Mutating an antibody Fv against a Rhodocyclales glutaredoxin family protein

Our target is a glutaredoxin family protein from Rhodocyclales: MAALRVLIHEWCHLCHDLLTDLAPVARELELSVEVVDLAGEPELEARWGEFVPVVMAGDKALCHYHLDADAVRAHFRNFR

Our starting Fv, with each chain numbered sequentially, is: VH: EVQLVESGGGLVQPGGSLRLSCAASGFTFSRSGMTWVRQAPGKGLEWVSVIDSDGDTDYADSVKGRFTISRHNSKNTLFLQMNSLRAEDTAVYYCARDIAPGVWSVWGQGTTVTVSS VL: DIQMTQSPSSLSASVGDRVTITCRASQSIGDDLNWYQQKPGKAPKLLIFASVYRLTGAPSRFSGSGSGTDFTLTISSLQPEDFATYYCQQSDEDSPVTFGQGTKLEIK

Backbone model:
């Protein structure tokens, strides 16, 4: 199953909004989504903390701050 | 490491009072919503009370008027003042951190309150 | 108040089995459904929130689905450590938080 990771801070209004917007897109595309709380991830916090929330596919950031549904759909358009 | 540690449980008579504490560490306490959830022996989970980062509170009907949730942000501590205790308040009380409203990502180990004559 | 009904109330399964637990809300809650695992003597642990989001720390064999009133937690290949009680919980913004009655999963 194709997968996304979403990097968040806890109690992050942008993170809440992004996850709310992402749910129907993930359902449409049948994506597994893992949510990563950066509080327990110092290396990711150092690298991505200023950009949270970040939608990742593998090591590739597809979008940050706000969901770019077209970028997510485009990334998985030809996924087998 | 994010941790929540409850304390203050014990045996108390009906009508008595007890104050629970929850010590928090490993996150920015002042920006988090915090919740108390309880579990009576052999029963399921029951939400008790929430306090958000702005200090706004809400309570289950079963405890409204008897319990008061509060927080001391500079000490990273959540409290539950329980007054006019009843036998049906007997439970393990957990504090929990909300990752989002009503979504509890981290829980403490629980503290046991027994209300018995 | 929104009533949350879990099915089954208990089940027994073997290691390696695919297990499905369902949760029904008495009215639509959109995607505001969370799943917790609780082992005896321990606090609950959040596995899935907003119906489909798996929190890091929850094993990838756990997945959630559903929207509206009917929700499912699936364990793709049961492990011995999955013996626990599972709770669904709604967090609809317009209603007091409520939990399902729990589903006790026993490993044969």
């Amino acid at each position: 199953m194709a997968a996304l990771r979403v990097l968040i801070h806890e109690w992050c209004h942008l993170c809440h909004d992004l996850l709310t917007d992402l749910a129907p897109v993930a359902r449409e595309l049948e994506l597994s989504v893992e949510v990563v709380d950066l509080a327990g991830e110092p290396e990711l916090e150092a690298r991505w903390g200023e950009f949270v929330p970040v939608v990742m596919a593998g090591d590739k950031a597809l979008c940050h701050y706000h969901l770019d549904a077209d970028a997510v759909r485009a990334h998985f358009r030809n996924f087998r | 490491e994010v941790q929540l540690v409850e304390s203050g449980g014990g045996l108390v008579q009906p009508g008595g009072s007890l104050r629970l504490s929850c010590a928090a560490s490993g996150f920015t306490f002042s920006r988090s919503g915090m919740t108390w959830v309880r579990q009576a022996p052999g029963k399921g989970l029951e939400w008790v009370s929430v306090i958000d980062s702005d200090g706004d509170t809400d309570y289950a009907d079963s405890v409204k008027g008897r319990f008061t949730i509060s927080r001391h942000n500079s000490k990273n501590t959540l409290f539950l003042q329980m007054n006019s205790l009843r036998a049906e308040d007997t439970a393990v009380y957990y504090c929990a951190r909300d990752i989002a409203p009503g979504v509890w990502s981290v829980w403490g180990q629980g503290t046991t309150v027994t209300v018995s004559s | 108040d929104i009533q949350m009904t879990q099915s089954p109330s208990s089940l027994s399964a073997s290691v390696g089995d695919r297990v499905t637990i369902t949760c029904r809300a008495s009215q639509s809650i959109g995607d505001d459904l969370n799943w917790y695992q609780q082992k005896p003597g321990k606090a609950p642990k959040l596995l899935i929130f907003a119906s489909v989001y798996r929190l890091t720390g929850a094993p990838s064999r756990f997945s959630g689905s559903g929207s509206g009133t009917d929700f499912t937690l699936t364990i793709s290949s049961l492990q011995p450590e999955d013996f626990a009680t599972y709770y669904c919980q709604q967090s609809d913004e317009d209603s007091p938080v409520t939990f399902g009655q729990g589903t006790k999963l026993e490993i044969k």

Every structure and binding outcome here is a computational estimate, and none has been measured.

Step 1. We begin with heavy-chain S32P and light-chain F49L. Ser32 grazes target Trp11, while Phe49 rests against target Leu19 and Val35. Of the two designs, the better predicted binder is the parent, our best so far, which we keep. Leu49 reaches Val35 but not Leu19, and Pro32 brushes target Glu10. New polar contacts appear elsewhere, but heavy-chain Arg97 loses its salt bridge to Glu10. Either mutation could be responsible.

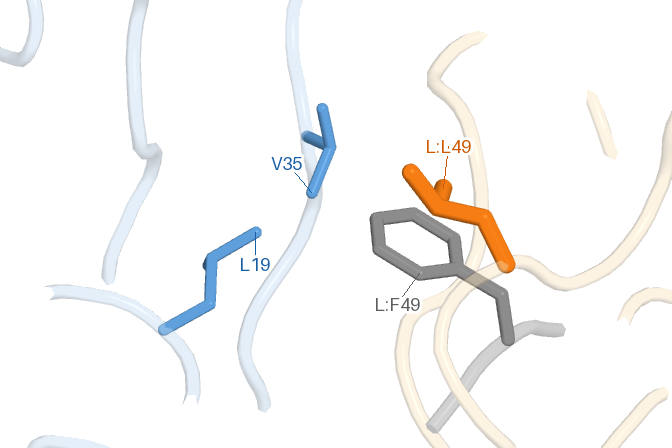
Light-chain F49L beside target Leu19 and Val35, with the old side chain gray, the new one orange and the target's residues blue. Throughout, dashed lines are the polar contacts of just the one model drawn; the description keeps to bonds found in a majority of the models.

Step 2. Next come heavy-chain S32H and light-chain Y53L. Ser32 skims target Trp11, whereas Tyr53 nestles among target Leu19, Leu22, Ala23, Val33 and Val35, hydrogen-bonding to the helix backbone. Predicted binding is severely impaired. The variant cannot be placed reliably, so we can only suspect that leucine fits this hydrophobic patch less well than a ring.

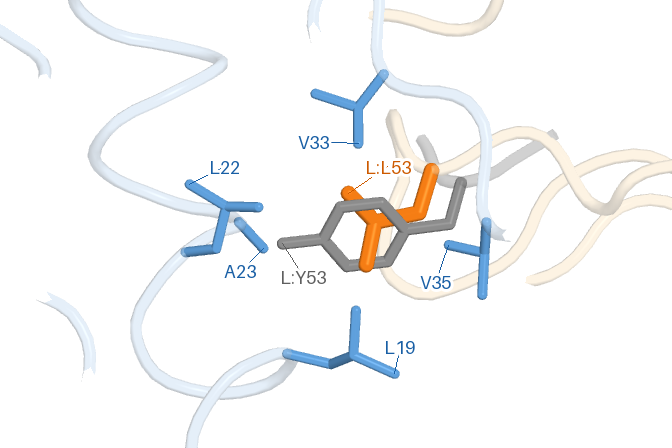
Light-chain Y53L among target Leu19, Leu22, Ala23, Val33 and Val35.

Step 3. Now take heavy-chain S105R with light-chain R54Y. Ser105 has no lasting contact; Arg54 pairs its backbone with target Val33 and Val35 and forms a salt bridge to target Glu34. The model says these mutations greatly weaken the interface. Tyr54 keeps the backbone pairing but gives up Glu34, and heavy-chain Ile99 leaves target Ile8. A new salt bridge from Arg105 to target Asp37 apparently cannot compensate.

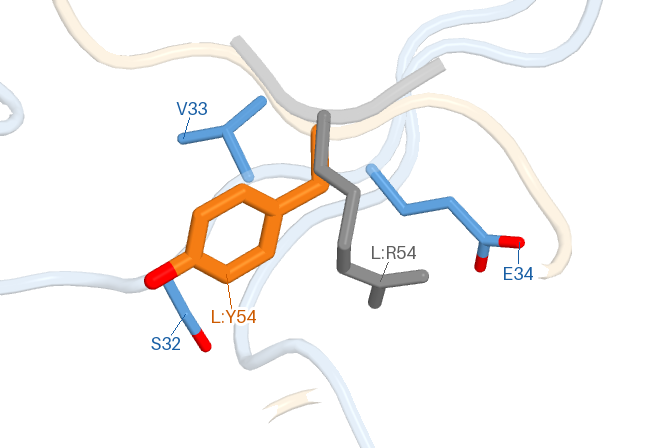
Light-chain R54Y along target Ser32, Val33 and Glu34.

Step 4. We try D31L and L55P, both in the light chain. Asp31 forms a salt bridge with target Arg27, and Leu55 just reaches target Val35. What the pair does, basically, is sharply reduce predicted binding. No dependable complex emerges. Leucine cannot make that salt bridge, and proline may distort the loop beside the target's strand, but we cannot separate these effects.

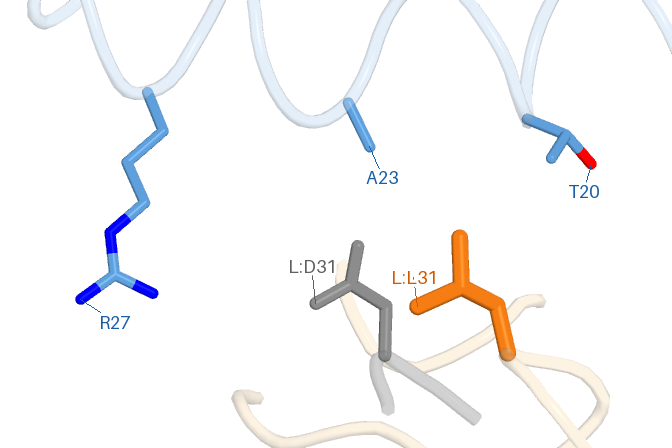
Light-chain D31L near target Thr20, Ala23 and Arg27.

Step 5. Light-chain Y53F removes only the hydroxyl that bonds to the backbone of target Leu19 and Ala23. Between parent and variant, neither is clearly the better predicted binder, so the parent stays. Phe53 loses the hydrogen bonding but retains all its hydrophobic neighbors, which suggests that the ring matters more than the hydroxyl.

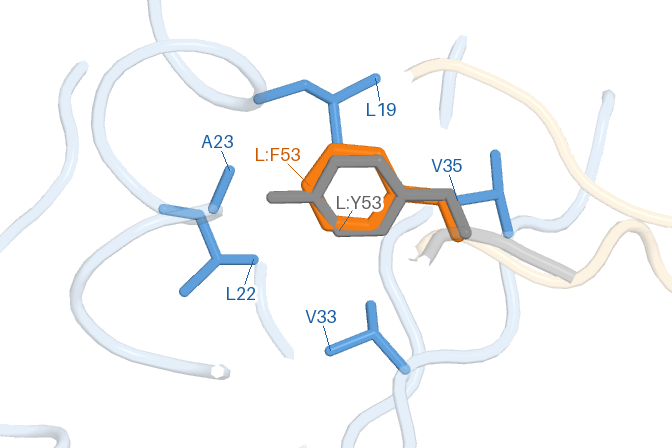
Light-chain Y53F among target Leu19, Leu22, Ala23, Val33 and Val35.

Step 6. Consider heavy-chain G33S and S105P. Gly33 lies at the edge of target Trp11, and Ser105 has no regular partner. Modelled binding is badly impaired. Ser33 now leans on Trp11, Pro105 finds no partner, and heavy-chain Ile99 loses target Ile8. Proline may be reshaping the CDR-H3 loop, although its effect is not isolated.

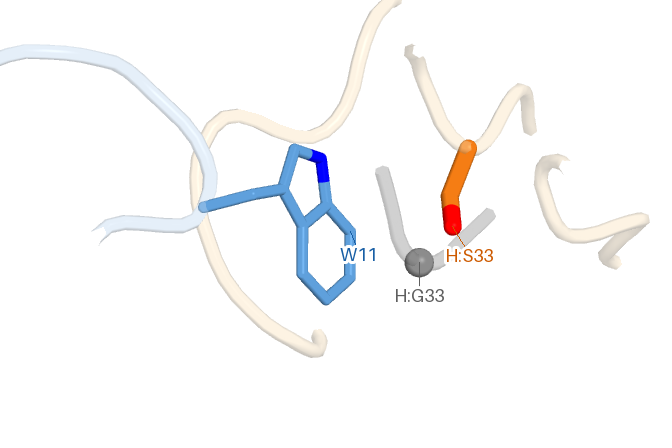
Heavy-chain G33S next to target Trp11.

Step 7. Within CDR-H3, we make heavy-chain I99D and P101T. Ile99 sits against target Ile8 and Glu10, and Pro101 against target Trp11. The model says the interface becomes much weaker. Neither new residue holds a contact, and heavy-chain Asp98 stops packing against Trp11. Polar side chains probably suit this surface poorly, especially an acid near Glu10.

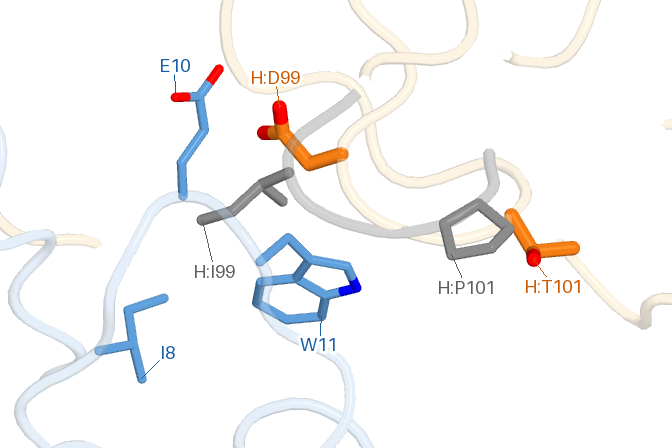
Heavy-chain I99D and P101T with target Ile8, Glu10 and Trp11.

Step 8. Light-chain R54H, on its own, replaces the arginine that engages target Glu34. Its basic effect is to reduce predicted binding. His54 preserves the backbone bonds to target Val33 and Val35, but both the packing and the salt bridge with Glu34 disappear. We can infer that the arginine side chain contributes beyond the backbone pairing.

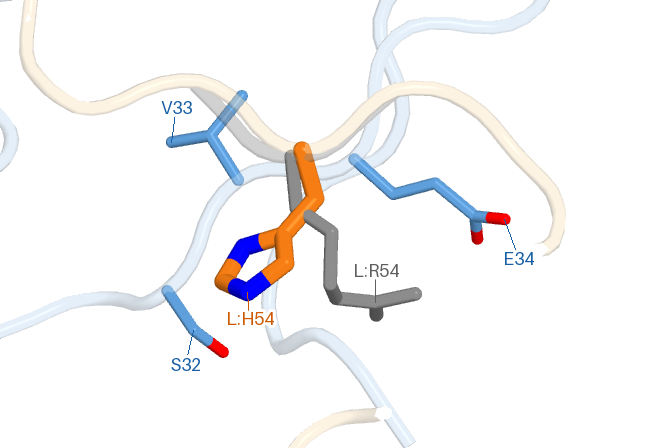
Light-chain R54H along target Ser32, Val33 and Glu34.

Step 9. Here we change light-chain neighbors, V52M and Y53I. Val52 grazes target Val33, and Tyr53 lies between the target's helix and strand. The better predicted binder, by far, is the parent. The variant has no trustworthy placement to inspect, but as in step 2, the result is consistent with a need for an aromatic ring at 53.

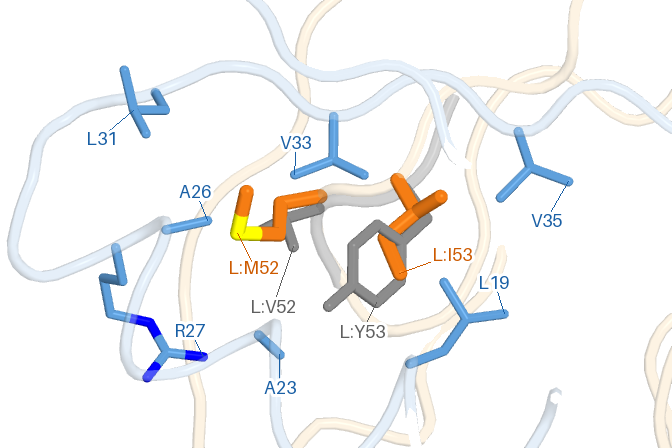
Light-chain V52M and Y53I with target residues including Leu19, Ala23, Val33 and Val35.

Step 10. Heavy-chain R31K and light-chain L55K alter residues that only brush target Trp11 and Val35, respectively. Computed binding is greatly impaired, and the model finds no convincing arrangement. The parent's faint contacts at these positions do not explain so large an effect.

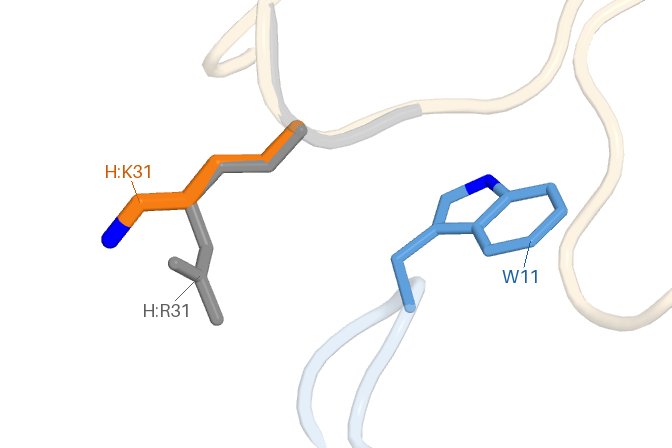
Heavy-chain R31K near target Trp11, with the variant superimposed on the parent's pose.

Step 11. We turn to heavy-chain D52V and I99L. Asp52 has no persistent contact, while Ile99 meets target Ile8 and Glu10. The model says the pair strengthens the interface, so this becomes our parent. Val52 settles against target Trp11. Leu99 keeps the old neighbors, adds target Asp37 and forms a backbone hydrogen bond with Trp11. Elsewhere, heavy-chain Val2 gains target Ala39, while heavy-chain Arg97 loses its packing on Glu10. A closer fit around Trp11 may explain the gain, and both mutations could contribute.

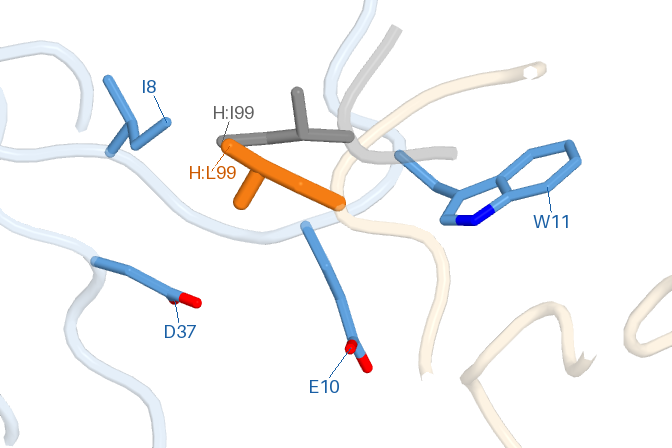
Heavy-chain I99L with target Ile8, Glu10, Trp11 and Asp37.

Step 12. Heavy-chain S105I replaces a serine that now lightly touches target Asp37. Predicted binding is impaired. Ile105 presses against Asp37, and heavy-chain Val2 loses target Ala39. Perhaps a bulkier residue here disturbs the surrounding fit; an added contact need not be a useful one.

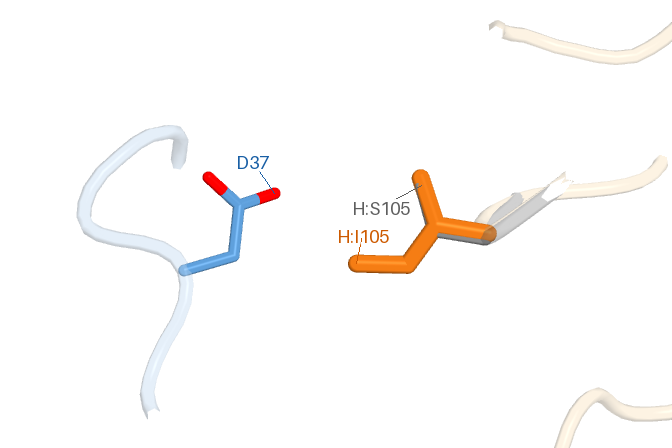
Heavy-chain S105I beside target Asp37.

Step 13. Heavy-chain D98E lengthens a residue that lies against target Trp11 and hydrogen-bonds to it through the backbone. What this does, basically, is leave predicted binding as it was, and we keep the parent. Glu98 only skims target Glu10 and Trp11, so the aspartate's contacts seem dispensable.

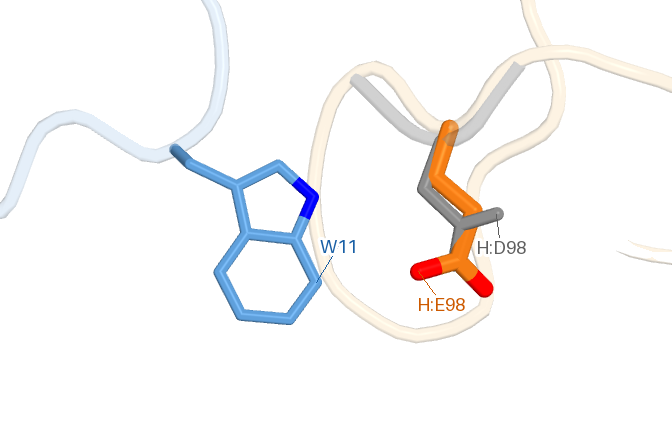
Heavy-chain D98E beside target Trp11.

Step 14. Now we combine heavy-chain R31Q with light-chain R54L. In this parent Arg31 grazes target Glu10, and Arg54 still holds target Glu34. Of the two designs, the parent is predicted to bind far better. Gln31 remains marginal, while Leu54 loses Glu34 and the backbone bond to target Val33. Some CDR-H3 contacts with target Glu10 and Trp11 also go. Given step 8, losing Arg54 is probably part of the cause.

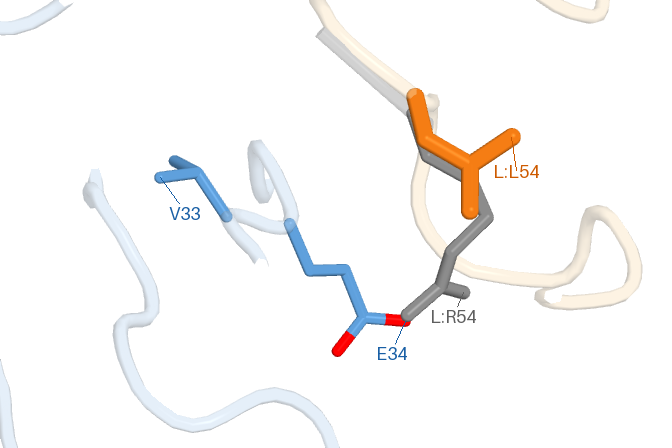
Light-chain R54L along target Val33 and Glu34.

Step 15. Heavy-chain G33V and A100F enlarge small residues on the fringe of target Trp11. Modelled binding is improved, and we carry both forward. Val33 rests on Trp11, and Phe100 spreads across target Ile8, Cys15, His16 and Leu19. The added packing seems to outweigh hydrogen bonds lost by heavy-chain Ser32 and Asp98, though neither mutation can be credited alone.

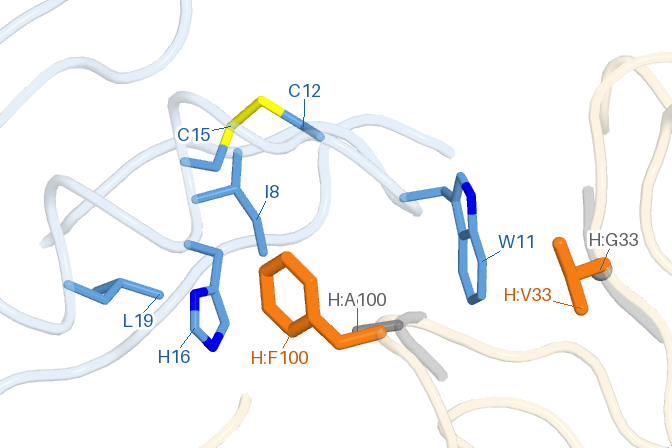
Heavy-chain G33V and A100F with target Ile8, Trp11, Cys15, His16 and Leu19.

Step 16. We pair heavy-chain F100I with light-chain L55Y. Phe100 covers the patch we just saw, and Leu55 brushes target Val35. The model says the pair weakens the interface. Tyr55 gains packing and a hydrogen bond with target Asp37, but Ile100 scarcely reaches target Trp11 and His16. Isoleucine probably lacks the ring's reach, though Tyr55 may carry its own cost.

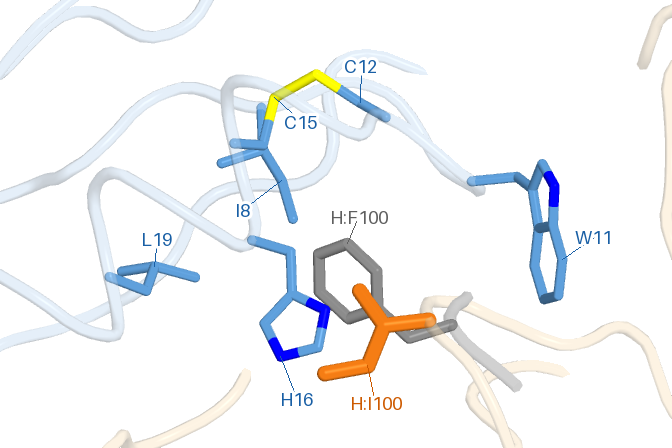
Heavy-chain F100I with target Ile8, Trp11, Cys15, His16 and Leu19.

Step 17. Light-chain V52I adds a carbon to a side chain in glancing contact with target Val33. Its effect is to boost predicted binding, and the variant becomes the parent. Ile52 lies against target Ala23 and Arg27, and the backbone of light-chain Gly66 gains a hydrogen bond to Arg27. The extra length plausibly closes a gap beside the helix.

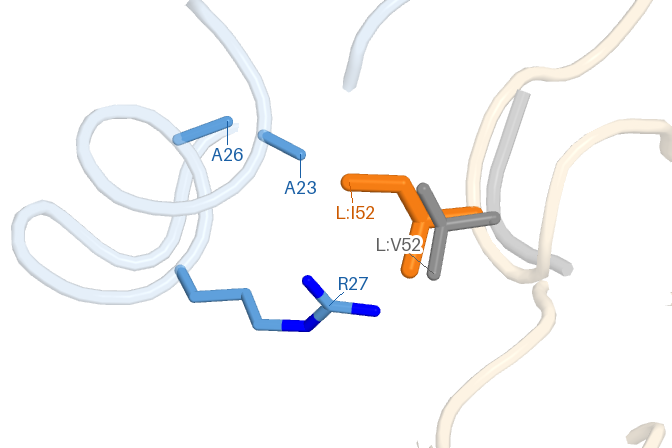
Light-chain V52I beside target Ala23, Ala26 and Arg27.

Step 18. Take heavy-chain L99D and F100L. Leu99 contacts target Ile8, Glu10, Trp11 and Asp37, and Phe100 covers target Ile8, Cys15, His16 and Leu19. The better predicted binder is the parent, by a wide margin. Asp99 retains only Trp11, Leu100 meets only Trp11 and His16, and heavy-chain Arg97 loses its salt bridges to Glu10 and Asp37. An acid among acids and a missing ring are both likely culprits.

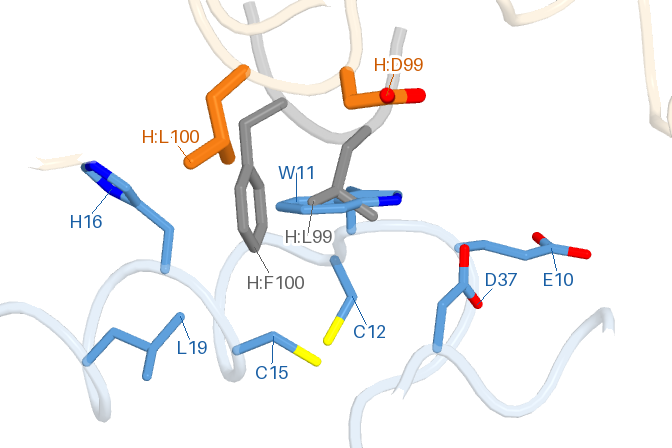
Heavy-chain L99D and F100L with target residues including Glu10, Trp11, His16 and Asp37.

The best design overall comes from step 17 and is predicted to bind far better than the start. It carries heavy-chain G33V, D52V, I99L and A100F, plus light-chain V52I, and its interface is modelled with confidence.

Its sequence is: VH: EVQLVESGGGLVQPGGSLRLSCAASGFTFSRSVMTWVRQAPGKGLEWVSVIVSDGDTDYADSVKGRFTISRHNSKNTLFLQMNSLRAEDTAVYYCARDLFPGVWSVWGQGTTVTVSS VL: DIQMTQSPSSLSASVGDRVTITCRASQSIGDDLNWYQQKPGKAPKLLIFASIYRLTGAPSRFSGSGSGTDFTLTISSLQPEDFATYYCQQSDEDSPVTFGQGTKLEIK

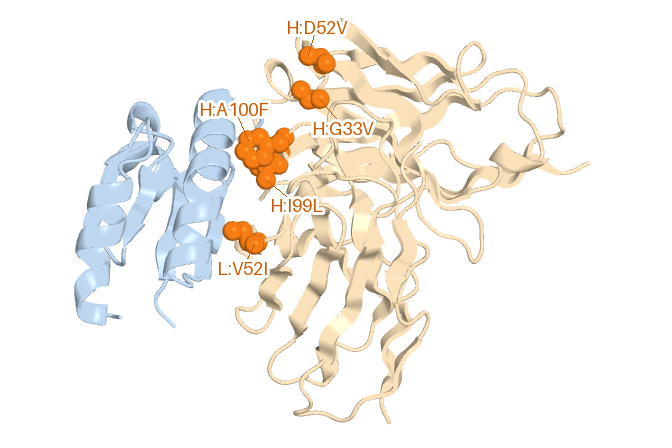
The whole final complex, with the target pale blue, the binder pale orange and the side chains that differ from the start as orange spheres.

So what does this target want? In the heavy chain, the predictions favor hydrophobic side chains around target Ile8 and Trp11 and the adjoining helix: leucine at 99, an aromatic ring at 100 and the original Pro101. Valines at 33 and 52 accompany them, although all the heavy-chain gains came in pairs. Arg97 supplies a positive charge for target Glu10 and Asp37.

In the light chain, they favor an aromatic residue at 53, with or without its hydroxyl, isoleucine at 52 against the helix, and arginine at 54 facing target Glu34. Arg54 and Thr56 pair their backbones with the target's strand, while Phe49 covers target Leu19 and Val35, and Asp31 complements target Arg27.

The predictions argue against aspartate at heavy-chain 99, aliphatic replacements for the rings, and giving up light-chain Arg54. They also suggest leaving heavy-chain Ser105 and light-chain Leu55 alone. Much of that evidence comes from paired mutations, so the firmest warnings are the isolated ones, light-chain R54H and heavy-chain S105I.